The starting design is a 94-residue minibinder that lies across a MarR family winged helix-turn-helix transcriptional regulator from Paracoccaceae. Its first helix makes most of the contacts, with its second helix adding others. All structures and outcomes here are computed predictions, and none comes from an assay.

Target: MTQKSDLLYDLILLARPIHQQVEAAIAAMLSETTVTVRMRAVLEQLENLETATVPQVAKQLGIQRQYVQVMMNEVEAAGLVKKQVNPAHKRSVLFELSSAGKNVITQIRKAEMAVVESISQELTFDSVNKAHQVAEHVLEGFRNLNESLKA

Starting binder: NKLEKIFKKVYTVRRALKKLEQKKVQLEVTLEELEDENEETGGKDEEIIELIEKTKKKIEKIIKIIKKARKKKRKLNREYDKVAEEEKEEEEEQ

Predicted structure:
């Protein structure tokens, strides 16, 4: 007999292939542009955060600051972000999307949402909502475990 | 309908909570960097000390807001599930 925990585990194992296929689709969408997948990751974070420092973006993405600094230099050189003074910490530079950066991420998201909408055609509203609730519960469970292991 | 109205409230709180969690992380990173800088200056730069205290207060405030939002989300999720089950039972009786 299949246990509920086996079904949940199978769901958890989908996280990696989902991420891989989403990134492959984004790379294909960007193939005719000068924007790389890593540049898009930084632009998306700045859109979500509105303004952010390199360390803040690094924390959100779960990668090292030195890699984010390289990515930020790339998007800055492309004119997709602009700097501003950080009143909360003088040594840290705040970044935000330029008008060009906002246009780029808007176009990418529009293309992404078209694919998401197409996939959703066979899904019910309730199944998507419940799947999201389950994913949140799993994420919270592992976050709580990880906090307890920091002792 | 009734389920859609409840879900709109769930979705609103879900989105707000995501933004609050992101802001909390931003404040925590800022605090870490300020504390490192304070240690490097021997704890004698009063401007850095003031920024640390302001950041700590913002973190305390946002933690309270997040706790309230999480509680509201759980209540709304339970309300959604209850109404969804009631509608399913009504359909099966017909």
């Amino acid at each position: 007999m299949t246990q509920k925990s086996d079904l949940l585990y199978d769901l958890i194992l989908l996280a990696r292939p989902i991420h891989q296929q989403v990134e492959a689709a984004i790379a294909a969408m960007l193939s005719e542009t000068t924007v790389t997948v890593r540049m898009r990751a930084v632009l998306e974070q700045l859109e979500n955060l509105e303004t952010a420092t390199v360390p803040q973006v690094a924390k959100q993405l779960g990668i090292q600051r030195q890699y984010v600094q390289v990515m930020m230099n790339e998007v800055e050189a492309a004119g997709l972000v602009k700097k501003q003074v950080n009143p909360a910490h003088k040594r840290s530079v705040l970044f935000e999307l330029s008008s060009a950066g906002k246009n780029v991420i808007t176009q990418i998201r529009k293309a992404e949402m078209a694919v998401v909408e197409s996939i959703s055609q066979e899904l019910t509203f309730d199944s998507v909502n419940k799947a999201h609730q389950v994913a949140e519960h799993v994420l919270e469970g592992f976050r709580n475990l990880n906090e307890s292991l920091k002792a | 309908n009734k389920l859609e109205k409840i879900f709109k409230k769930v979705y609103t709180v879900r989105r707000a909570l995501k933004k609050l969690e992101q802001k909390k992380v931003q404040l925590e990173v800022t605090l870490e960097e300020l504390e490192d800088e304070n240690e490097e200056t021997g704890g004698k730069d009063e401007e850095i000390i003031e920024l640390i205290e302001k950041t700590k207060k913002k973190i305390e405030k946002i933690i309270k807001i997040i706790k309230k939002a999480r509680k509201k989300k759980r209540k709304l999720n339970r309300e959604y599930d209850k109404v969804a089950e009631e509608e399913k039972e009504e359909e099966e009786e017909q």

The middle of the binder's first helix rests on target Leu49 and the Pro55–Gln60 stretch, and acidic side chains reach toward the target loop around His89. Binder Phe7, Arg14 and part of the second helix meet the target's C-terminal helix. Each variant is compared with the parent, the best design so far.

The first variant combines F7I, E33I and E47Q. Binder Phe7 packs on target Phe125 and Asn129, Glu33 touches target Pro55, Arg65, His89 and Ser92, and Glu47 pairs with target Lys90. Predicted binding is greatly reduced. The isoleucines retain only Phe125 and Pro55, and both salt bridges vanish, losses that may act together.

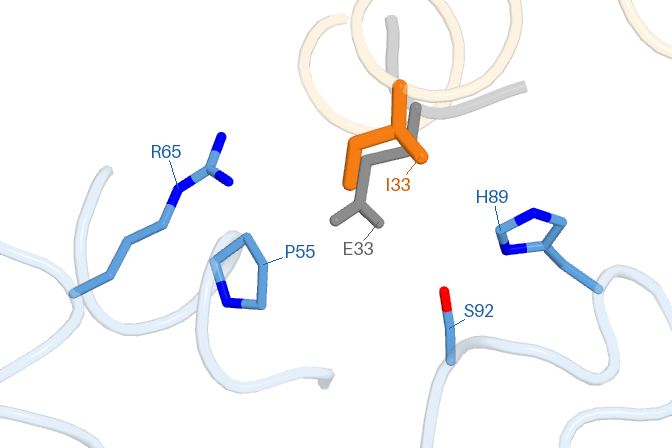
E33I near target Pro55, Arg65, His89 and Ser92, with the old side chain gray, the new one orange and target residues blue. These views use one predicted model apiece and draw its polar contacts as dashes; a bond that most other predictions lack is treated as absent in the text.

V25H, V29E and E47D alter the Lys90 partner and two binder valines that together cover target Pro55, Gln56, Lys59 and Gln60. Predicted affinity decreases sharply. No reliable pose emerges, so a poor fit of polar groups at the valine sites is only a conjecture.

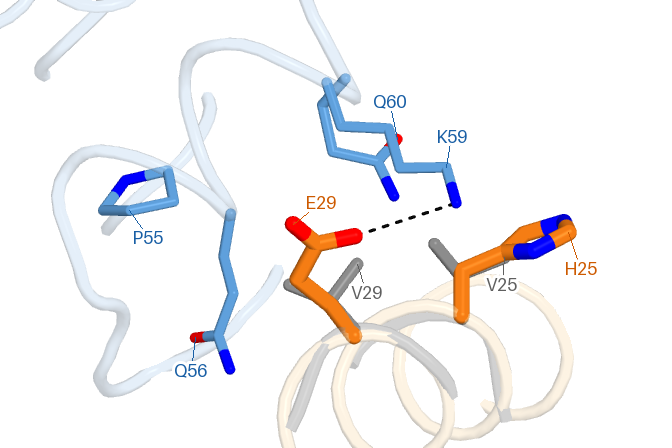
V29E and V25H beside target Pro55, Gln56, Lys59 and Gln60.

I63K replaces a second-helix residue with no stable target contact. Predicted binding is unchanged. The lysine also finds no partner, which probably explains the indifference.

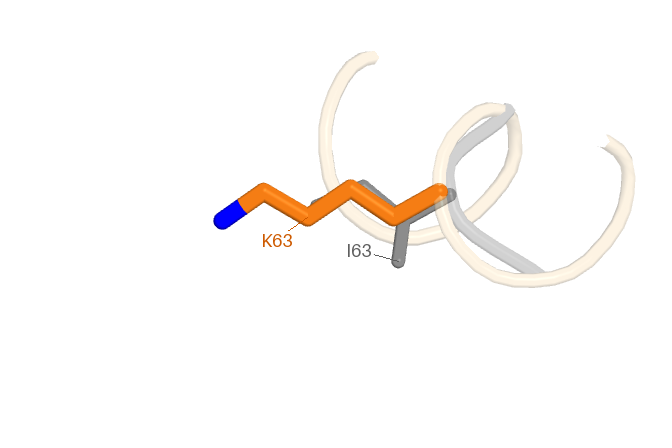
I63K, with no target residue near enough to draw.

I63K returns alongside E21Y and D81N. Binder Glu21 has no regular partner, and Asp81 only grazes target Gln133. This variant is superior by the score and becomes the parent, with all three mutations. Tyr21 packs on target Arg143 and Asn81 hydrogen-bonds to Gln133. Binder Lys24 and Arg70 gain target Glu147 and Asn144, while binder Tyr80 lets go of Asp126. Since I63K alone was neutral, the benefit probably comes from one or both of the others, each removing a negative charge near an acid-rich target helix.

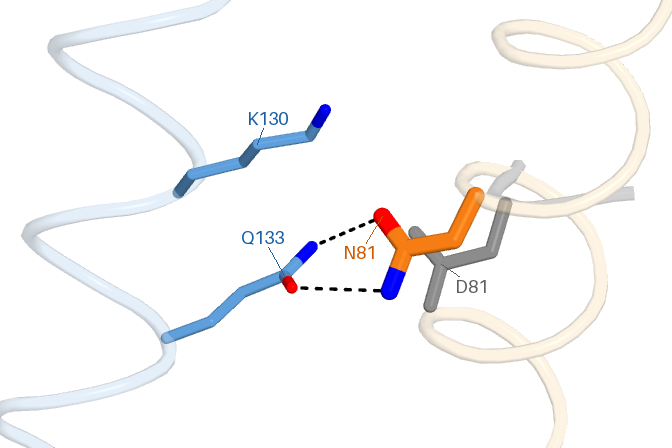
D81N beside target Lys130 and Gln133.

R70E reverses the charge of a binder residue that packs on target Glu140 and hydrogen-bonds to Asn144. The mutation is predicted to be harmless but is not adopted. Glu70 still packs on Glu140 despite their like charges, and binder Lys73 loses its bridge to that residue. A new bond from binder Asn77 to target Glu136 may compensate.

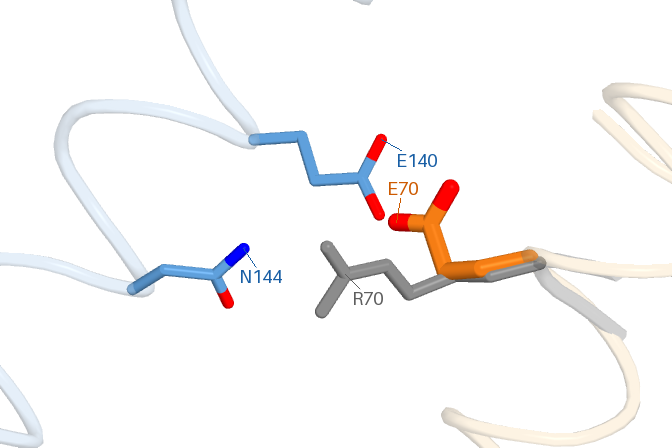
R70E beside target Glu140 and Asn144.

E33P, K73R and N81S come together. In this parent, binder Glu33 packs on target Pro55, Lys73 bridges Glu136 and Glu140, and Asn81 bonds to Gln133. The set is predicted to destabilize the complex severely. Arg73 keeps both bridges, but Ser81 scarcely reaches Gln133 and Pro33 loses contact. Proline may distort the first helix, as binder Gln22, Gln26 and Leu34 also shed contacts.

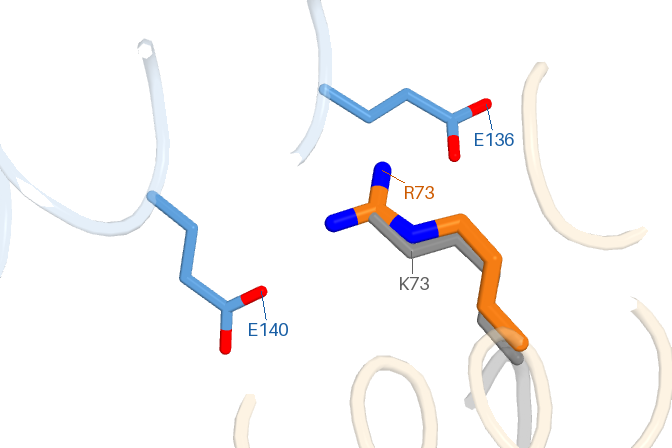
K73R beside target Glu136 and Glu140.

E33L, E40R and E47F remove three binder glutamates that meet target Pro55, Arg91 and Lys90, respectively. The result is far inferior by the score. Leu33 merely brushes target His89, Phe47 has no partner, and Arg40 faces the like charge of Arg91. This basic loop appears to prefer acidic neighbors.

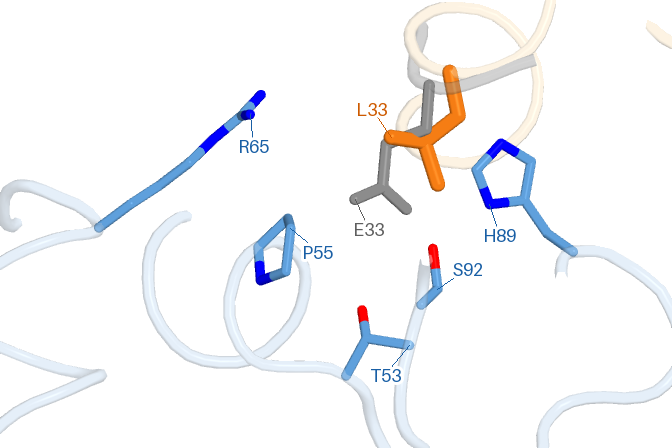
E33L with target Thr53, Pro55, Arg65, His89 and Ser92.

R14H, T30E and E37R change three polar contacts. Binder Arg14 engages target Asn129, His132 and Glu136, Thr30 bonds to Gln56, and Glu37 binds His89 and Arg91. Predicted affinity decreases steeply. His14 keeps only a hydrogen bond to Glu136, Glu30 makes glancing contacts, and Arg37 makes no lasting one. Shorter reach at 14 and reversed charge at 37 are both plausible causes.

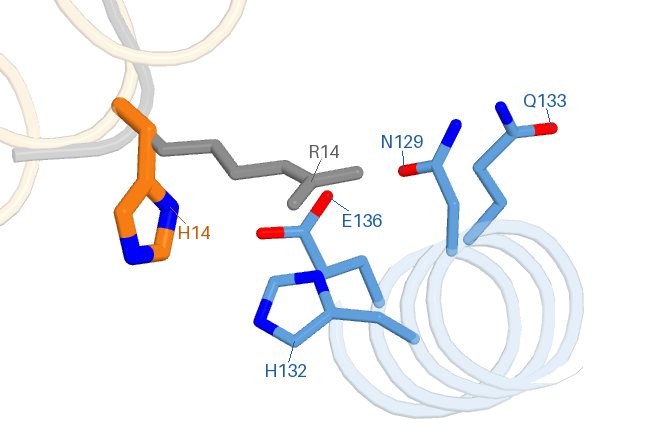
R14H among target Asn129, His132, Gln133 and Glu136.

In the variant with Q26V, V29E and L34M, the outgoing binder Gln26 packs on target Leu49 and bonds to Gln56 and the Thr51 backbone. Val29 rests on target Pro55, Gln56 and Lys59, and Leu34 on His89. Predicted binding is reduced. Glu29 preserves the packing and adds a bridge to target Arg65, but Val26 loses the hydrogen bonds and Met34 leaves His89. The new bridge seemingly cannot repay those losses.

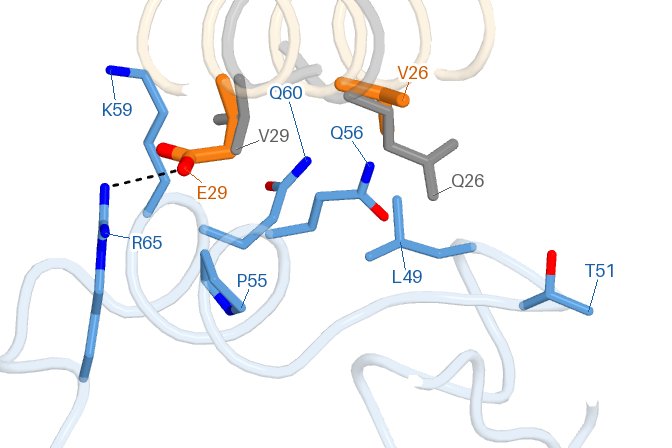
V29E and Q26V with target Leu49, Thr51, Pro55, Gln56, Lys59, Gln60 and Arg65.

K73R is now tried alone, replacing the binder lysine that bridges target Glu136 and Glu140. It is predicted to be helpful and is carried into a new parent. Both bridges persist, and binder Asn77 gains a hydrogen bond to Glu136. Arginine's broad guanidinium group may serve two carboxylates better than lysine's amine. The earlier loss with K73R therefore probably came from E33P, N81S or both.

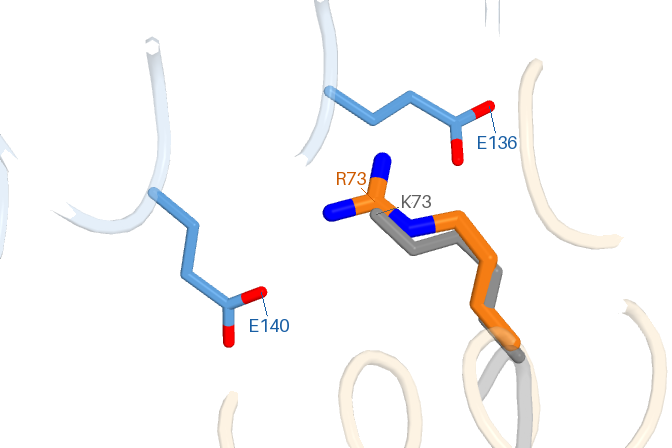
K73R with target Glu136 and Glu140.

Y21E, R70H and N77R all face the target's C-terminal helix. Binder Tyr21 packs on target Arg143, Arg70 meets Glu140 and Asn144, and Asn77 meets Gln133 and Glu136. Together they are predicted to be very harmful. Glu21 hardly reaches Arg143, His70 disengages, and Arg77 keeps only its packing on Gln133. Since position 70 tolerated glutamate, the other two mutations are likelier causes.

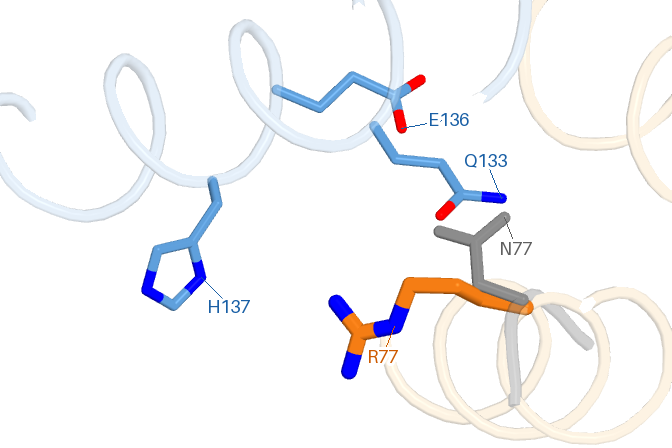
N77R beside target Gln133, Glu136 and His137.

R70K shortens the binder side chain that bridges target Glu140 and bonds to Asn144. Predicted affinity holds steady, and the parent stays. Lys70 keeps the bridge but not the hydrogen bond, which thus seems dispensable.

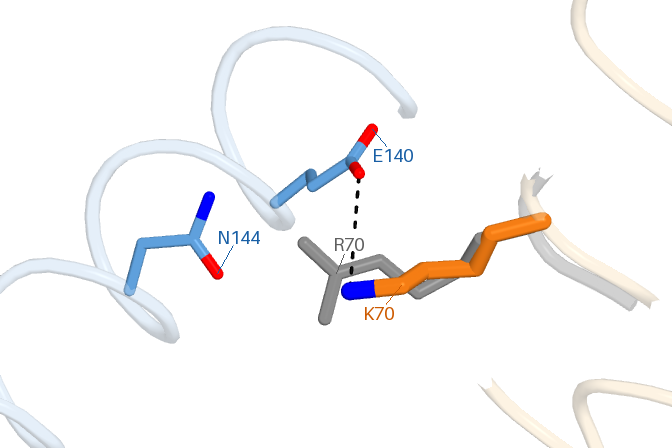
R70K near target Glu140 and Asn144.

F7I, E37S and N77I replace the binder's contacts with target Phe125 and Asn129, with His89, and with Gln133 and Glu136, respectively. Predicted binding is much reduced. Ile7 barely reaches its partners, Ser37 loses His89, and Ile77 packs on Gln133 but cannot bond to Glu136. Any of these losses could contribute.

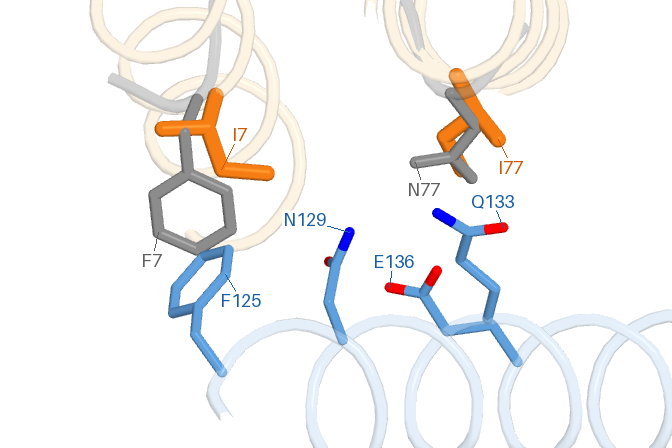
N77I and F7I with target Phe125, Asn129, Gln133 and Glu136.

R14L, K18N and E37K alter binder Arg14, with its network to target Asn129, His132 and Glu136, Lys18, which skims target Asn48, and Glu37, bonded to His89. The combination is predicted to destabilize the complex markedly. Leu14 only packs on His132, and the other two make no steady contact. Nonpolar packing seems a poor substitute for the arginine's bonds, though the lysine facing the basic loop could also be responsible.

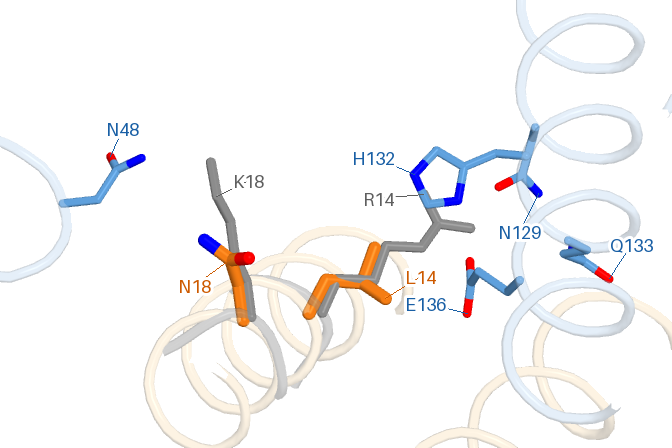
R14L and K18N with target Asn48, Asn129, His132, Gln133 and Glu136.

F7A, R14M and L34I change the same arginine, along with binder Phe7 on target Phe125 and Asn129 and binder Leu34 on His89. By the score, this variant is greatly inferior. Ala7 retains only Phe125, Met14 only His132, and Ile34 nothing. New contacts from binder Tyr80 to this target region apparently do not make up the deficit.

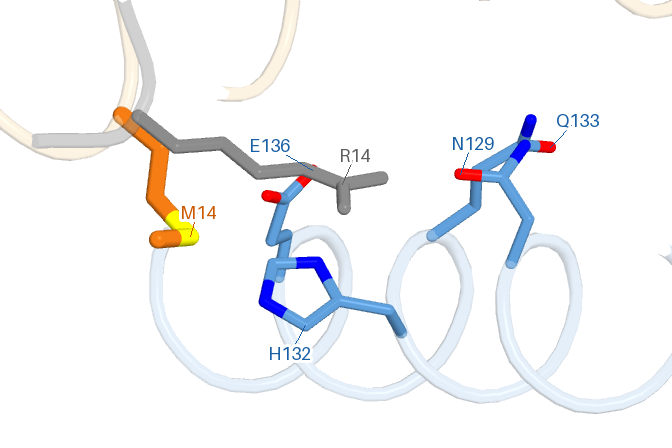
R14M among target Asn129, His132, Gln133 and Glu136.

K23R changes a first-helix residue with no persistent target contact. Predicted binding stays the same, and the mutation is not kept. Arg23 is equally unengaged, so this exchange probably has nothing to act on.

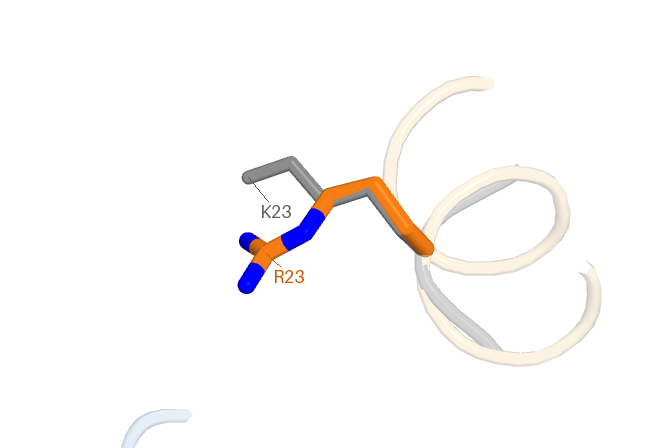
K23R, with no target residue within drawing distance.

L51N replaces a binder leucine that lightly touches target Ala88. It is predicted to be harmless and leaves the parent in place. Asn51 touches just as lightly, suggesting a marginal contact.

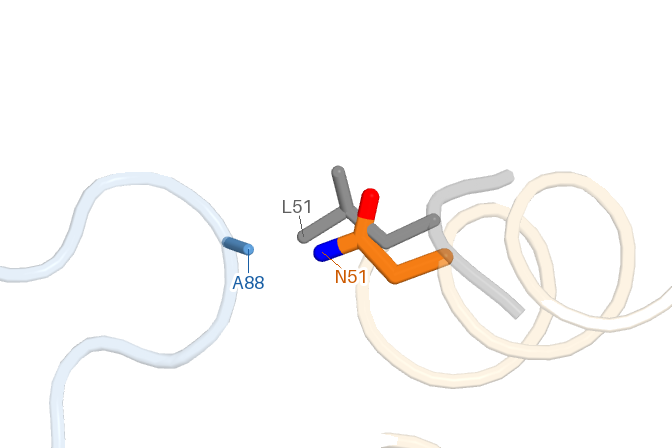
L51N beside target Ala88.

The best design carries E21Y, I63K, K73R and D81N. It has a confidently modelled interface and is far superior to the start by the score.

Final binder: NKLEKIFKKVYTVRRALKKLYQKKVQLEVTLEELEDENEETGGKDEEIIELIEKTKKKIEKIKKIIKKARKKRRKLNREYNKVAEEEKEEEEEQ

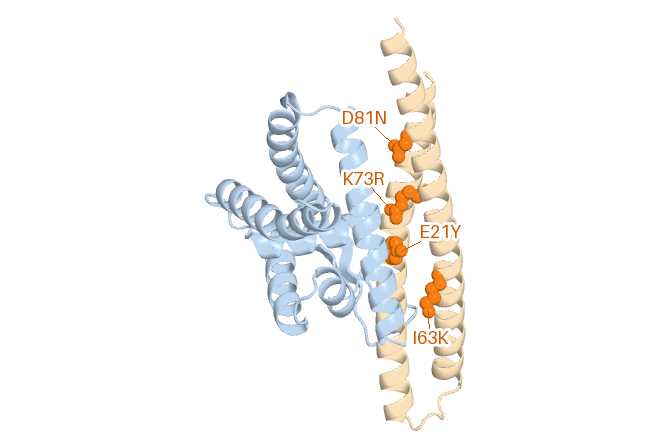
The final complex, with the target pale blue, the binder pale orange and side chains that differ from the start as orange spheres.

The predictions favor a binder that meets three target regions. Against target Leu49 and Pro55–Gln60, they favor compact valines at binder positions 25 and 29 and hydrogen-bonding Gln26 and Thr30. Around target Pro55 and the basic His89 loop, they favor retaining binder Leu34 and the glutamates at 33, 37, 40 and 47, although the last two lack steady contacts in the final model. Along the target's C-terminal helix, they favor aromatic rings at binder 7 and 21, arginines at 14 and 73 facing the acidic residues, and neutral amides at 77 and 81 near Gln133.

Binder positions 23, 51, 63 and 70 tolerate the single substitutions tried. The predictions disfavor proline within the first helix, positive charge facing the basic loop, and nonpolar replacements for hydrogen-bonding side chains. Those cautions come from combined mutations, so each position's share remains uncertain, and only K73R is predicted to improve binding in a test of its own.